# Edits to an antibody Fv against ribosomal protein eL31

The target is large ribosomal subunit protein eL31 (rpl31e) from Aeropyrum pernix.

Target sequence: MPSEGTWVYVVNLRRVYWGRRTRRAIRAVRMVREFVRRHTKADEVVIDNELNNYIWSRSREKPPARVKIIVSIREEEPEEGGERIRKAVVRLAGRKLRPGRYKG

Starting Fv, with VH and VL each numbered sequentially: VH: QVQLQQSGPRLVRPSQTLSLTCAISGDSVSSDSAAWSWIRQSPSRGLEWLGRTYYRSDWYNDYAVSVKSRITVNPDTSRNQFTLQLNSVTPEDTALYYCARHDYDSWGYYFDYWGQGTLVTVSS VL: QSALTQPASVSGSPGQSITISCTGTSSDVGGWNYVSWYQQHPDKAPKVLLYEVSNRPSGVSSRFSGSKSGNTASLTISGLQAEDQADYHCSSYTYDSTYVFGGGTKLTVL

Predicted complex (target, then binder):
Amino acid sequence: MPSEGTWVYVVNLRRVYWGRRTRRAIRAVRMVREFVRRHTKADEVVIDNELNNYIWSRSREKPPARVKIIVSIREEEPEEGGERIRKAVVRLAGRKLRPGRYKG
Amino acid sequence: QVQLQQSGPRLVRPSQTLSLTCAISGDSVSSDSAAWSWIRQSPSRGLEWLGRTYYRSDWYNDYAVSVKSRITVNPDTSRNQFTLQLNSVTPEDTALYYCARHDYDSWGYYFDYWGQGTLVTVSS
Amino acid sequence: QSALTQPASVSGSPGQSITISCTGTSSDVGGWNYVSWYQQHPDKAPKVLLYEVSNRPSGVSSRFSGSKSGNTASLTISGLQAEDQADYHCSSYTYDSTYVFGGGTKLTVL
Repeated sequence: MPSEGTWVYVVNLRRVYWGRRTRRAIRAVRMVREFVRRHTKADEVVIDNELNNYIWSRSREKPPARVKIIVSIREEEPEEGGERIRKAVVRLAGRKLRPGRYKG
Repeated sequence: QVQLQQSGPRLVRPSQTLSLTCAISGDSVSSDSAAWSWIRQSPSRGLEWLGRTYYRSDWYNDYAVSVKSRITVNPDTSRNQFTLQLNSVTPEDTALYYCARHDYDSWGYYFDYWGQGTLVTVSS
Repeated sequence: QSALTQPASVSGSPGQSITISCTGTSSDVGGWNYVSWYQQHPDKAPKVLLYEVSNRPSGVSSRFSGSKSGNTASLTISGLQAEDQADYHCSSYTYDSTYVFGGGTKLTVL
């Protein structure tokens, strides 16, 4: 995984429908966070309001089955010092963006 | 091409409510790949983003902390426009008010289309 | 006070390069990669020059370039021309899903 950059992914969220109905949207957001962590090796994942609102839009029991996301990766030094951390910021992608690597 | 058309200048007295309208052509206010913002400009503070409305299976808003208690941004899908309502105005709200589009369709989260601006003066 | 800090003015001669800085915090310029720059001529609405720090929309001259280091973004205008005389604004998305702007920079072409 390159150190910094921007990627567009489609995340399959159908598995959340296999669990408890009342926790599906919460689990969908968690699935997105874990997907990003796995695919980008990010230490921290920040989910934008528009993406969160989209996942919750119908109800906590009916999250979308798939979601297209934009992931921007940056490496930061913490304020107290220490090792650089790899931070991913995640936004809802527009319908016309194709999955793949984009520049940062 | 997308165009944003605003009403003409306004004079508003302190404590009243400011209402502005931005008409959209070439796009839909309910587009799920856009967001619709109000931004104002004054000599002392420069450009200041105030808030937005957007449709993502339902309508949502985000507002700047500085105006959050006084602002409402609403869509009007029947007229393909969106409005700003700013309550309890003071002379510090005097500014040139812009509406603008934030497009998600291609690449980039920036304001790609701006209205012409509406001068608002808050004075006794 | 504006949320992002820009110099109030800069100047340069035709043909030179100039750089305008935009300093924020770790929760805006440093946190997101969504820094944009806008050019504004007198009595006109702002026009986007750069988005995502360094990307140019179609129709924007390659003389405009951008970069970011830490909490500071920079706009560089090379080959300065008379029509570049304008106000320049930076903006950034924030972790609170809001936008902030710099105070603006007046560029004078000498």

All structures and outcomes here are computed, and none rests on a binding measurement.

## VL Tyr93→Asn

VL Tyr93→Asn, in CDR-L3, ranks far lower than the starting design, which remains the template. The tyrosine lies against target Asp48 and hydrogen-bonds to it. Asparagine may be too short to do the same, but the edited Fv cannot be placed reliably, so its contacts are unknown.

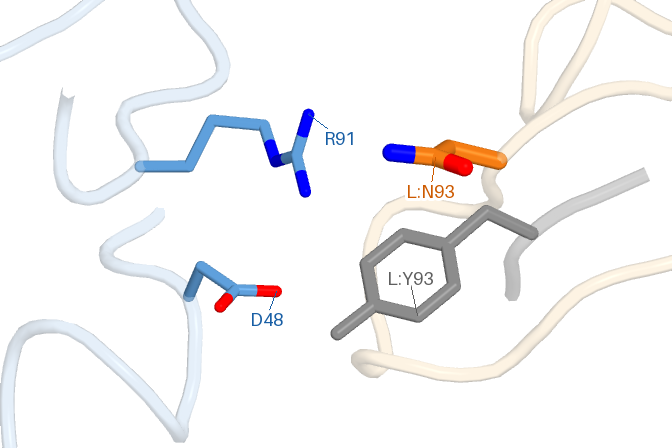
VL Tyr93→Asn, with the old side chain in gray, the new one in orange, and target Asp48 and Arg91 in blue. The close-ups each come from a single predicted structure, whose polar contacts are dashed; the text follows the consensus of the predictions, so the two can differ.

## VH Ser106→Tyr, VH Trp107→Phe and VL Tyr99→Trp

Combining VH Ser106→Tyr, VH Trp107→Phe and VL Tyr99→Trp leaves the prediction essentially unchanged. In CDR-H3, VH Phe107 covers the same largely hydrophobic patch as tryptophan: target Thr6, Val8, Ile70, Leu97 and Tyr102. VH Tyr106 only grazes the target, and neither ring at VL 99 engages it consistently.

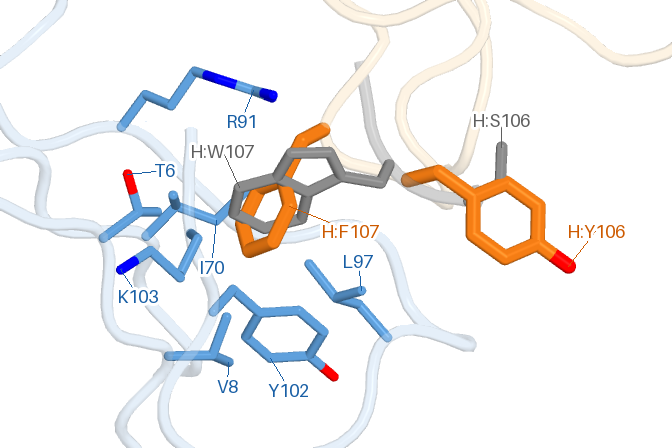
VH Trp107→Phe and Ser106→Tyr near target Ile70, Arg91, Leu97 and Tyr102.

## VH Trp107→Phe, VL Asn33→Asp and VL Tyr99→Trp

With VH Trp107→Phe, VL Asn33→Asp and VL Tyr99→Trp, the design ranks about level with the template. In CDR-L1, VL Asp33 turns a packing contact with target Arg74 into a salt bridge, while VH Phe107 loses target Val8 and Tyr102. These effects may cancel, and the template stays.

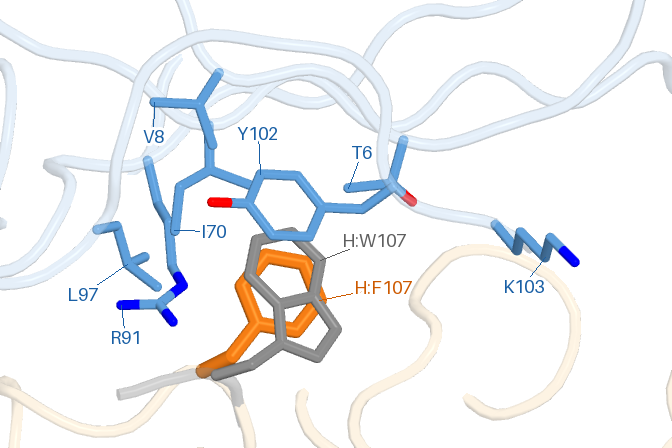
VH Trp107→Phe beside target Thr6, Val8, Ile70, Leu97 and Tyr102.

## VH Tyr54→Lys and VL Gly30→Tyr

VH Tyr54→Lys with VL Gly30→Tyr is predicted to diminish binding sharply, and no trustworthy model of the complex emerges. Lysine removes a CDR-H2 ring that rests on target Glu50 and hydrogen-bonds to Asn53. Tyrosine might also crowd CDR-L1 near target Arg74, so either edit could be responsible.

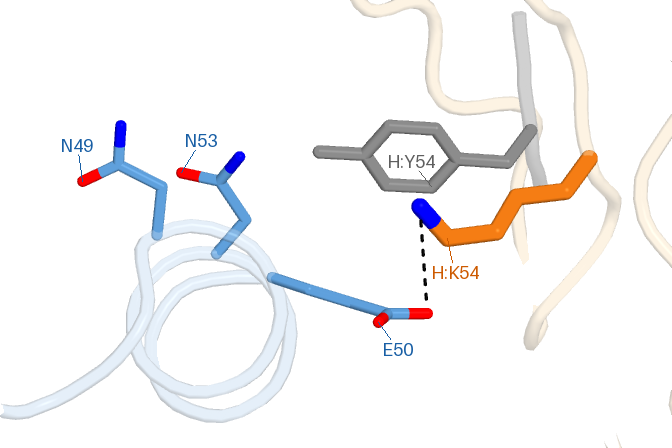
VH Tyr54→Lys with target Asn49, Glu50 and Asn53.

## VH Trp107→Phe and VL Tyr99→Trp

On their own, VH Trp107→Phe and VL Tyr99→Trp come out slightly ahead in the prediction and enter the template. VH Phe107 retains the hydrophobic patch, and VL Trp99 has no lasting partner. The Fv shifts, bringing VH Asp105 against target Leu97 and VL Trp32 against target Val46 while giving up contacts with target Asn53. Neither edit can be credited separately.

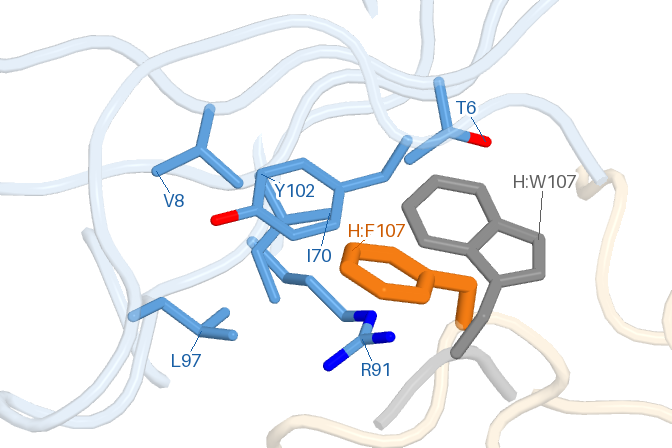
VH Trp107→Phe near target Ile70, Leu97 and Tyr102, with the old binder superimposed on the new pose.

## VH Ser106→Tyr and VL Trp99→Tyr

The modelled interaction probably gets weaker with VH Ser106→Tyr and the reversion VL Trp99→Tyr, so neither is kept. VH 106 trades a backbone hydrogen bond to target Arg91 for packing against Lys96. The Fv moves again, undoing the new contacts of VH Asp105 and VL Trp32.

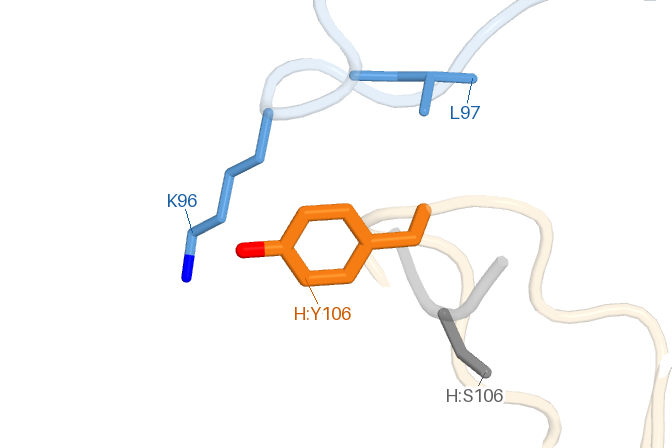
VH Ser106→Tyr near target Lys96 and Leu97, with the old binder superimposed on the new pose.

## VL Asn33→Asp, Ser36→Thr and Glu52→Tyr

Together, VL Asn33→Asp, Ser36→Thr and Glu52→Tyr are predicted to stabilize the complex, and all are carried forward. In a shifted pose, VL Asp33 exchanges hydrogen bonds to target Ser72 for a salt bridge with Arg74. VL Tyr52, in CDR-L2, preserves the glutamate's hydrogen bond to target Ser72, adds one to Thr6, and lies against Thr6 and Lys103. VL Thr36 makes no persistent contact. The tyrosine's combination of ring and hydroxyl plausibly helps, although its effect is not isolated.

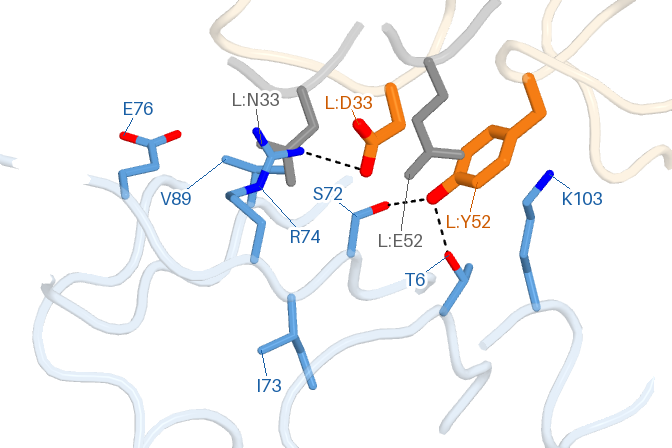
VL Asn33→Asp and Glu52→Tyr with target Thr6, Ser72, Arg74 and Lys103.

## VH Asp58→Lys, VH His102→Gln and VL Asp96→Ser

VH Asp58→Lys, VH His102→Gln and VL Asp96→Ser make little difference to the ranking and are set aside. VH 58 skims target Ser57 with either charge, VH 102 has no regular partner, and VL 96 loses only a faint contact with target Asn49. These positions appear peripheral.

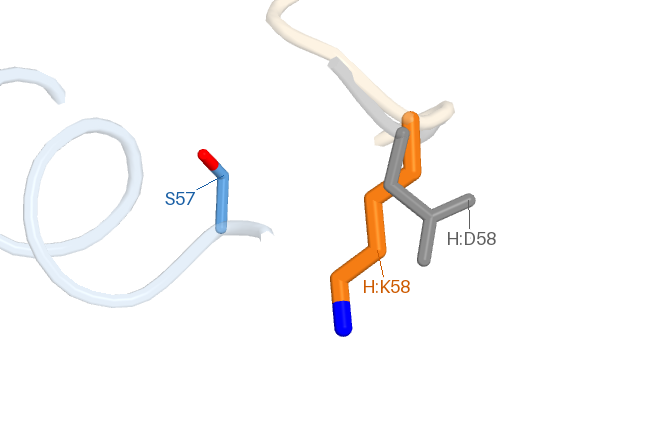
VH Asp58→Lys beside target Ser57.

## VH Asp58→Lys, VL Tyr34→Phe and VL Asp96→Ser

A design carrying VH Asp58→Lys, VL Tyr34→Phe and VL Asp96→Ser ranks lower than the template. VL Phe34 still lies against target Arg91 but lacks the hydroxyl that hydrogen-bonded to it. Because the other two edits were tolerated in the preceding design, that missing bond is the likeliest cause.

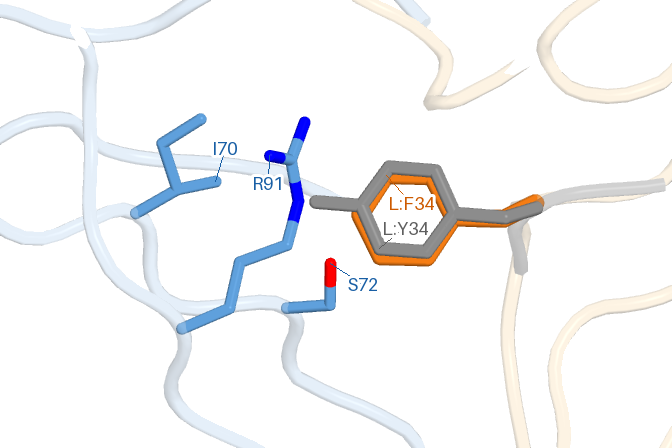
VL Tyr34→Phe with target Ile70, Ser72 and Arg91.

## VH Asp105→Asn, VH Ser106→Pro and VL Tyr52→Glu

VH Asp105→Asn, VH Ser106→Pro and VL Tyr52→Glu are jointly predicted to destabilize the complex and are dropped. VH 105 loses its hydrogen bonds to the backbone of target Arg95 and Lys96, and VL 52 loses those to target Thr6 and Ser72. VH Pro106 reaches the hydrophobic patch and VL Glu52 forms a salt bridge with target Lys103, but these gains apparently fall short.

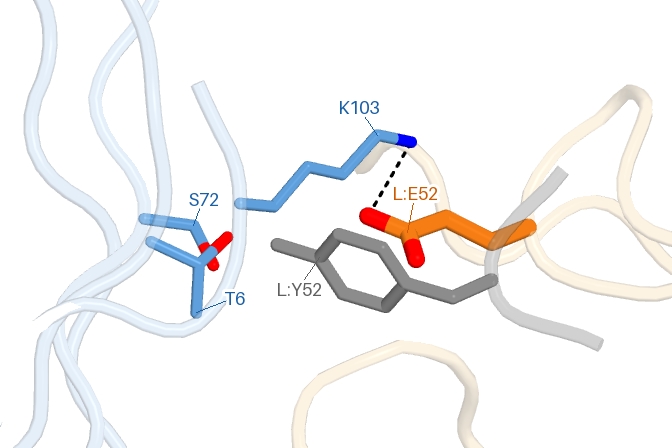
VL Tyr52→Glu with target Thr6, Ser72 and Lys103.

## VH Asp58→Lys, VH Arg101→Lys, VH Phe107→Trp and VL Asp96→Ser

The combination of VH Asp58→Lys, Arg101→Lys and Phe107→Trp with VL Asp96→Ser is predicted to boost binding and becomes the template. VH Phe107 had come to pack against only target Ile70 and Tyr102, whereas the larger indole also reaches Thr6, Leu97 and Lys103. The other edited residues touch the target lightly at most. Wider coverage is a reasonable explanation, though indirect effects remain possible.

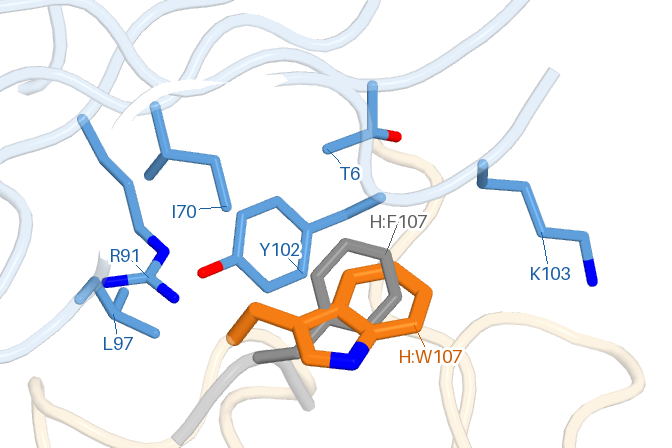
VH Phe107→Trp among target Thr6, Ile70, Leu97, Tyr102 and Lys103.

## VL Asp33→Gln and Ser54→Lys

With VL Asp33→Gln and Ser54→Lys, the modelled interaction gets weaker, and the template stands. Neutral glutamine reduces the salt bridge with target Arg74 to a hydrogen bond. VL Lys54 gives up the serine's hydrogen bond to target Lys103, whose like charge may repel it. Both losses could contribute.

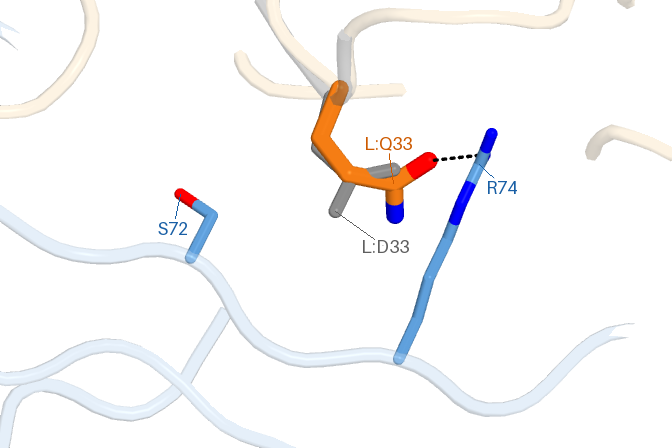
VL Asp33→Gln beside target Ser72 and Arg74.

## VH Trp107→Ser and VL Asp33→Gln

Pairing VH Trp107→Ser with VL Asp33→Gln puts the design far behind the template in the prediction. Serine scarcely reaches the hydrophobic patch, and the salt bridge to target Arg74 is again absent. The drop exceeds that of the preceding design, which shares VL Gln33, suggesting a substantial role for the aromatic ring.

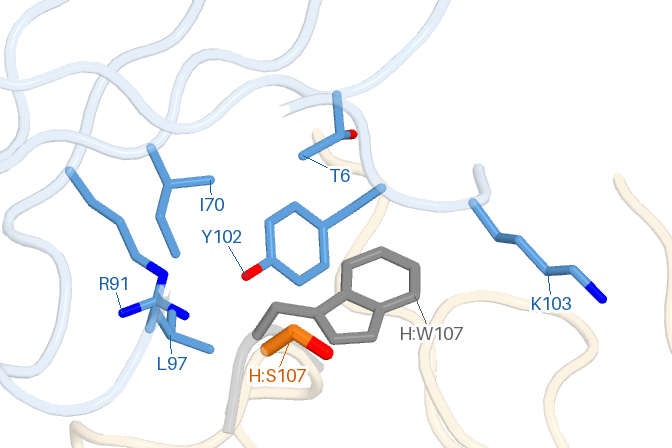
VH Trp107→Ser with target Thr6, Ile70, Leu97 and Tyr102.

## VH Trp107→Phe and Tyr109→Trp

VH Trp107→Phe with VH Tyr109→Trp ranks slightly higher, and both edits join the template. VH Phe107 retains only target Thr6 and Tyr102. VH Trp109 stays against target Arg91 but loses the tyrosine's hydrogen bond to Glu50, and VH Arg52 loses its salt bridge to that glutamate. These contacts do not explain the small gain.

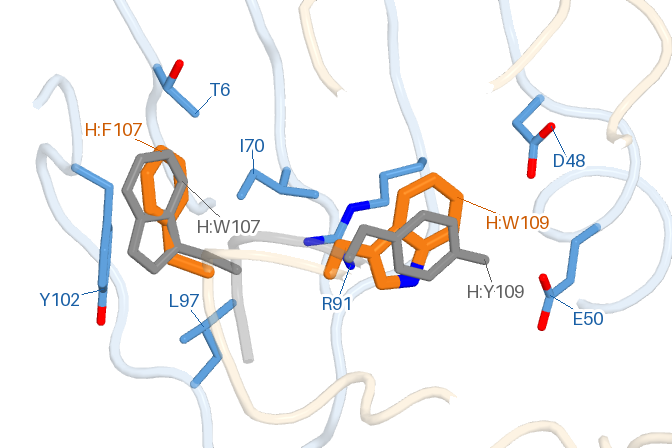
VH Trp107→Phe and Tyr109→Trp with target Thr6, Glu50, Arg91 and Tyr102.

## VH Ser57→Glu, VH Lys101→Arg and VL Arg56→Lys

The prediction hardly moves with VH Ser57→Glu, VH Lys101→Arg and VL Arg56→Lys, which are not retained. VH Glu57 settles more closely against target Ser57 and Arg58 but forms no salt bridge. The other two edits conserve charge at positions without a consistent target partner.

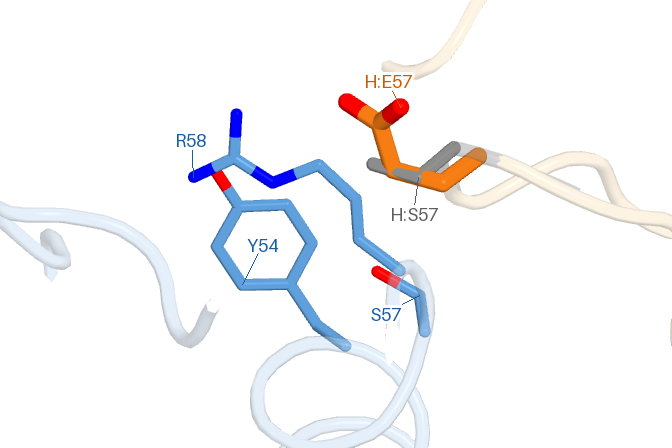
VH Ser57→Glu near target Tyr54, Ser57 and Arg58.

## VL Trp32→Tyr and Tyr34→Trp

Exchanging the CDR-L1 aromatics through VL Trp32→Tyr and Tyr34→Trp is predicted to diminish binding relative to the template. The smaller VL Tyr32 keeps target Val89 but loses Asp48 and Arg91. VL Trp34 spreads onto target Ile70 and Ser72 yet, like phenylalanine before it, makes no hydrogen bond to Arg91. Aromatic character alone seems insufficient here.

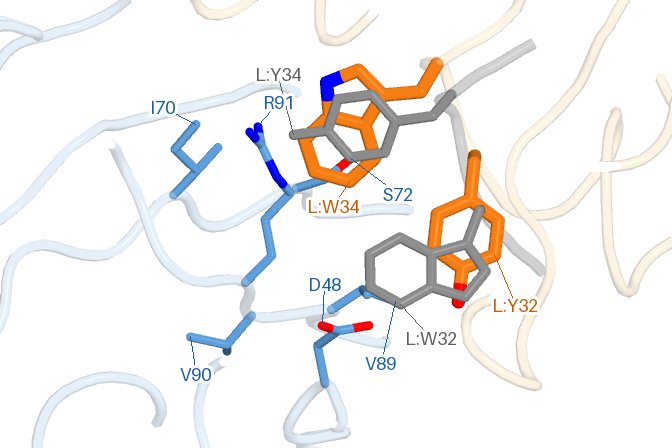
VL Trp32→Tyr and Tyr34→Trp with target Asp48, Ile70, Ser72, Val89 and Arg91.

## VL Tyr95→Trp

The single CDR-L3 edit VL Tyr95→Trp comes out behind the template in the prediction. Tryptophan keeps target Val46 and adds Val89, but forfeits the hydrogen bond to Lys87. Farther away, VH Arg56 loses its salt bridge with target Glu50. The extra nonpolar contact apparently does not repay these losses.

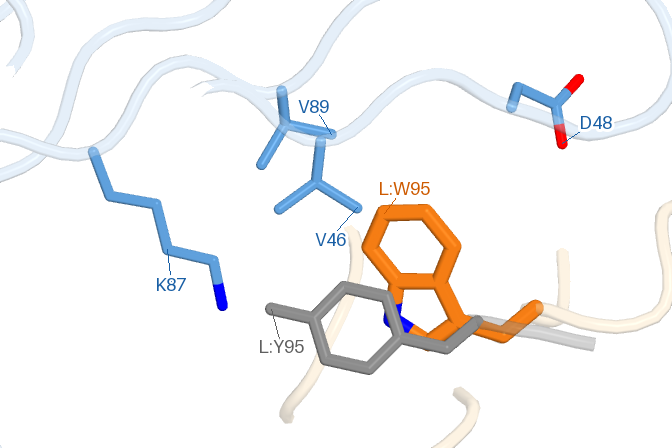
VL Tyr95→Trp with target Val46, Lys87 and Val89.

## VH His102→Gln and VL Ser96→Gln

After VH His102→Gln and VL Ser96→Gln, the modelled interaction is about as strong as before, and the template is unchanged. VH Gln102 finds no stable partner and VL Gln96 merely brushes target Asn49, consistent with minor roles for both.

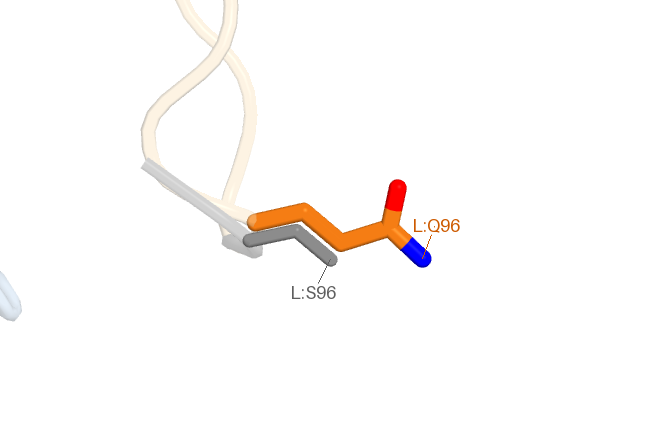
VL Ser96→Gln, with no target residue near enough to be drawn.

## VH Ser31→Glu and His102→Gln

VH Ser31→Glu with VH His102→Gln ranks roughly even with the template and is not adopted. In CDR-H1, VH Glu31 gains a salt bridge with target Arg95, while VH Gln102 stays unengaged. That arginine already pairs with VH Asp32, so another carboxylate may add little.

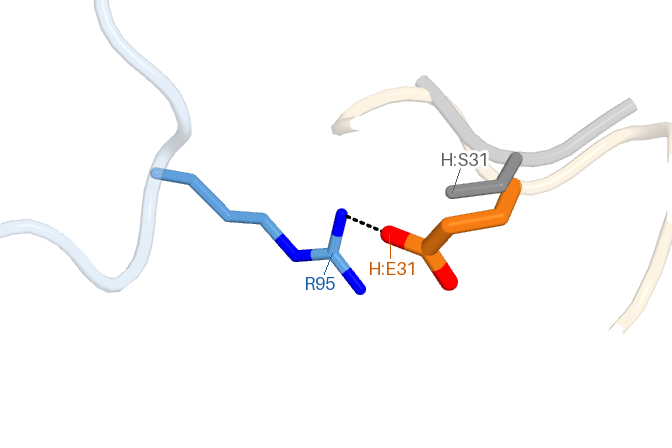
VH Ser31→Glu beside target Arg95.

## The final design and what the target favors

The best design overall is the template established by VH Trp107→Phe and Tyr109→Trp. It differs from the start by VH Asp58→Lys, Arg101→Lys, Trp107→Phe and Tyr109→Trp, and by VL Asn33→Asp, Ser36→Thr, Glu52→Tyr, Asp96→Ser and Tyr99→Trp. It ranks far higher than the start, and its interface is predicted with moderate confidence.

Final Fv sequence: VH: QVQLQQSGPRLVRPSQTLSLTCAISGDSVSSDSAAWSWIRQSPSRGLEWLGRTYYRSKWYNDYAVSVKSRITVNPDTSRNQFTLQLNSVTPEDTALYYCAKHDYDSFGWYFDYWGQGTLVTVSS VL: QSALTQPASVSGSPGQSITISCTGTSSDVGGWDYVTWYQQHPDKAPKVLLYYVSNRPSGVSSRFSGSKSGNTASLTISGLQAEDQADYHCSSYTYSSTWVFGGGTKLTVL

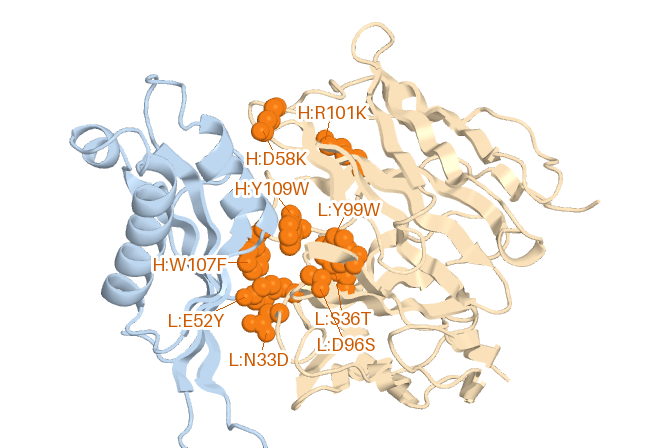
The final complex, with the target in pale blue, the binder in pale orange, and side chains that differ from the start as orange spheres.

The predictions favor tyrosines that both pack and hydrogen-bond: VL Tyr93 at target Asp48, VL Tyr95 at target Lys87, VL Tyr34 at target Arg91, and VL Tyr52 at target Thr6 and Ser72. Single edits support the first two, while the others, like VH Tyr54 at target Glu50 and Asn53, are inferred from combined edits. The hydrophobic patch around target Tyr102 accepts either phenylalanine or tryptophan at VH 107, and large rings at VL 32 and VH 109 lie against target Arg91.

Aspartate appears favored at VL 33, opposite target Arg74, in the later templates, although it brought no gain earlier. It may also suit VH 105, beside the backbone of target Arg95 and Lys96. Peripheral positions such as VH 31, 57, 58 and 102 and VL 96 tolerate the polar substitutions tried.

The predictions argue against replacing interface aromatics with small or charged residues, trading a hydrogen-bonding tyrosine for a more hydrophobic ring in the VL loops, or assuming that an extra salt bridge at the rim will help.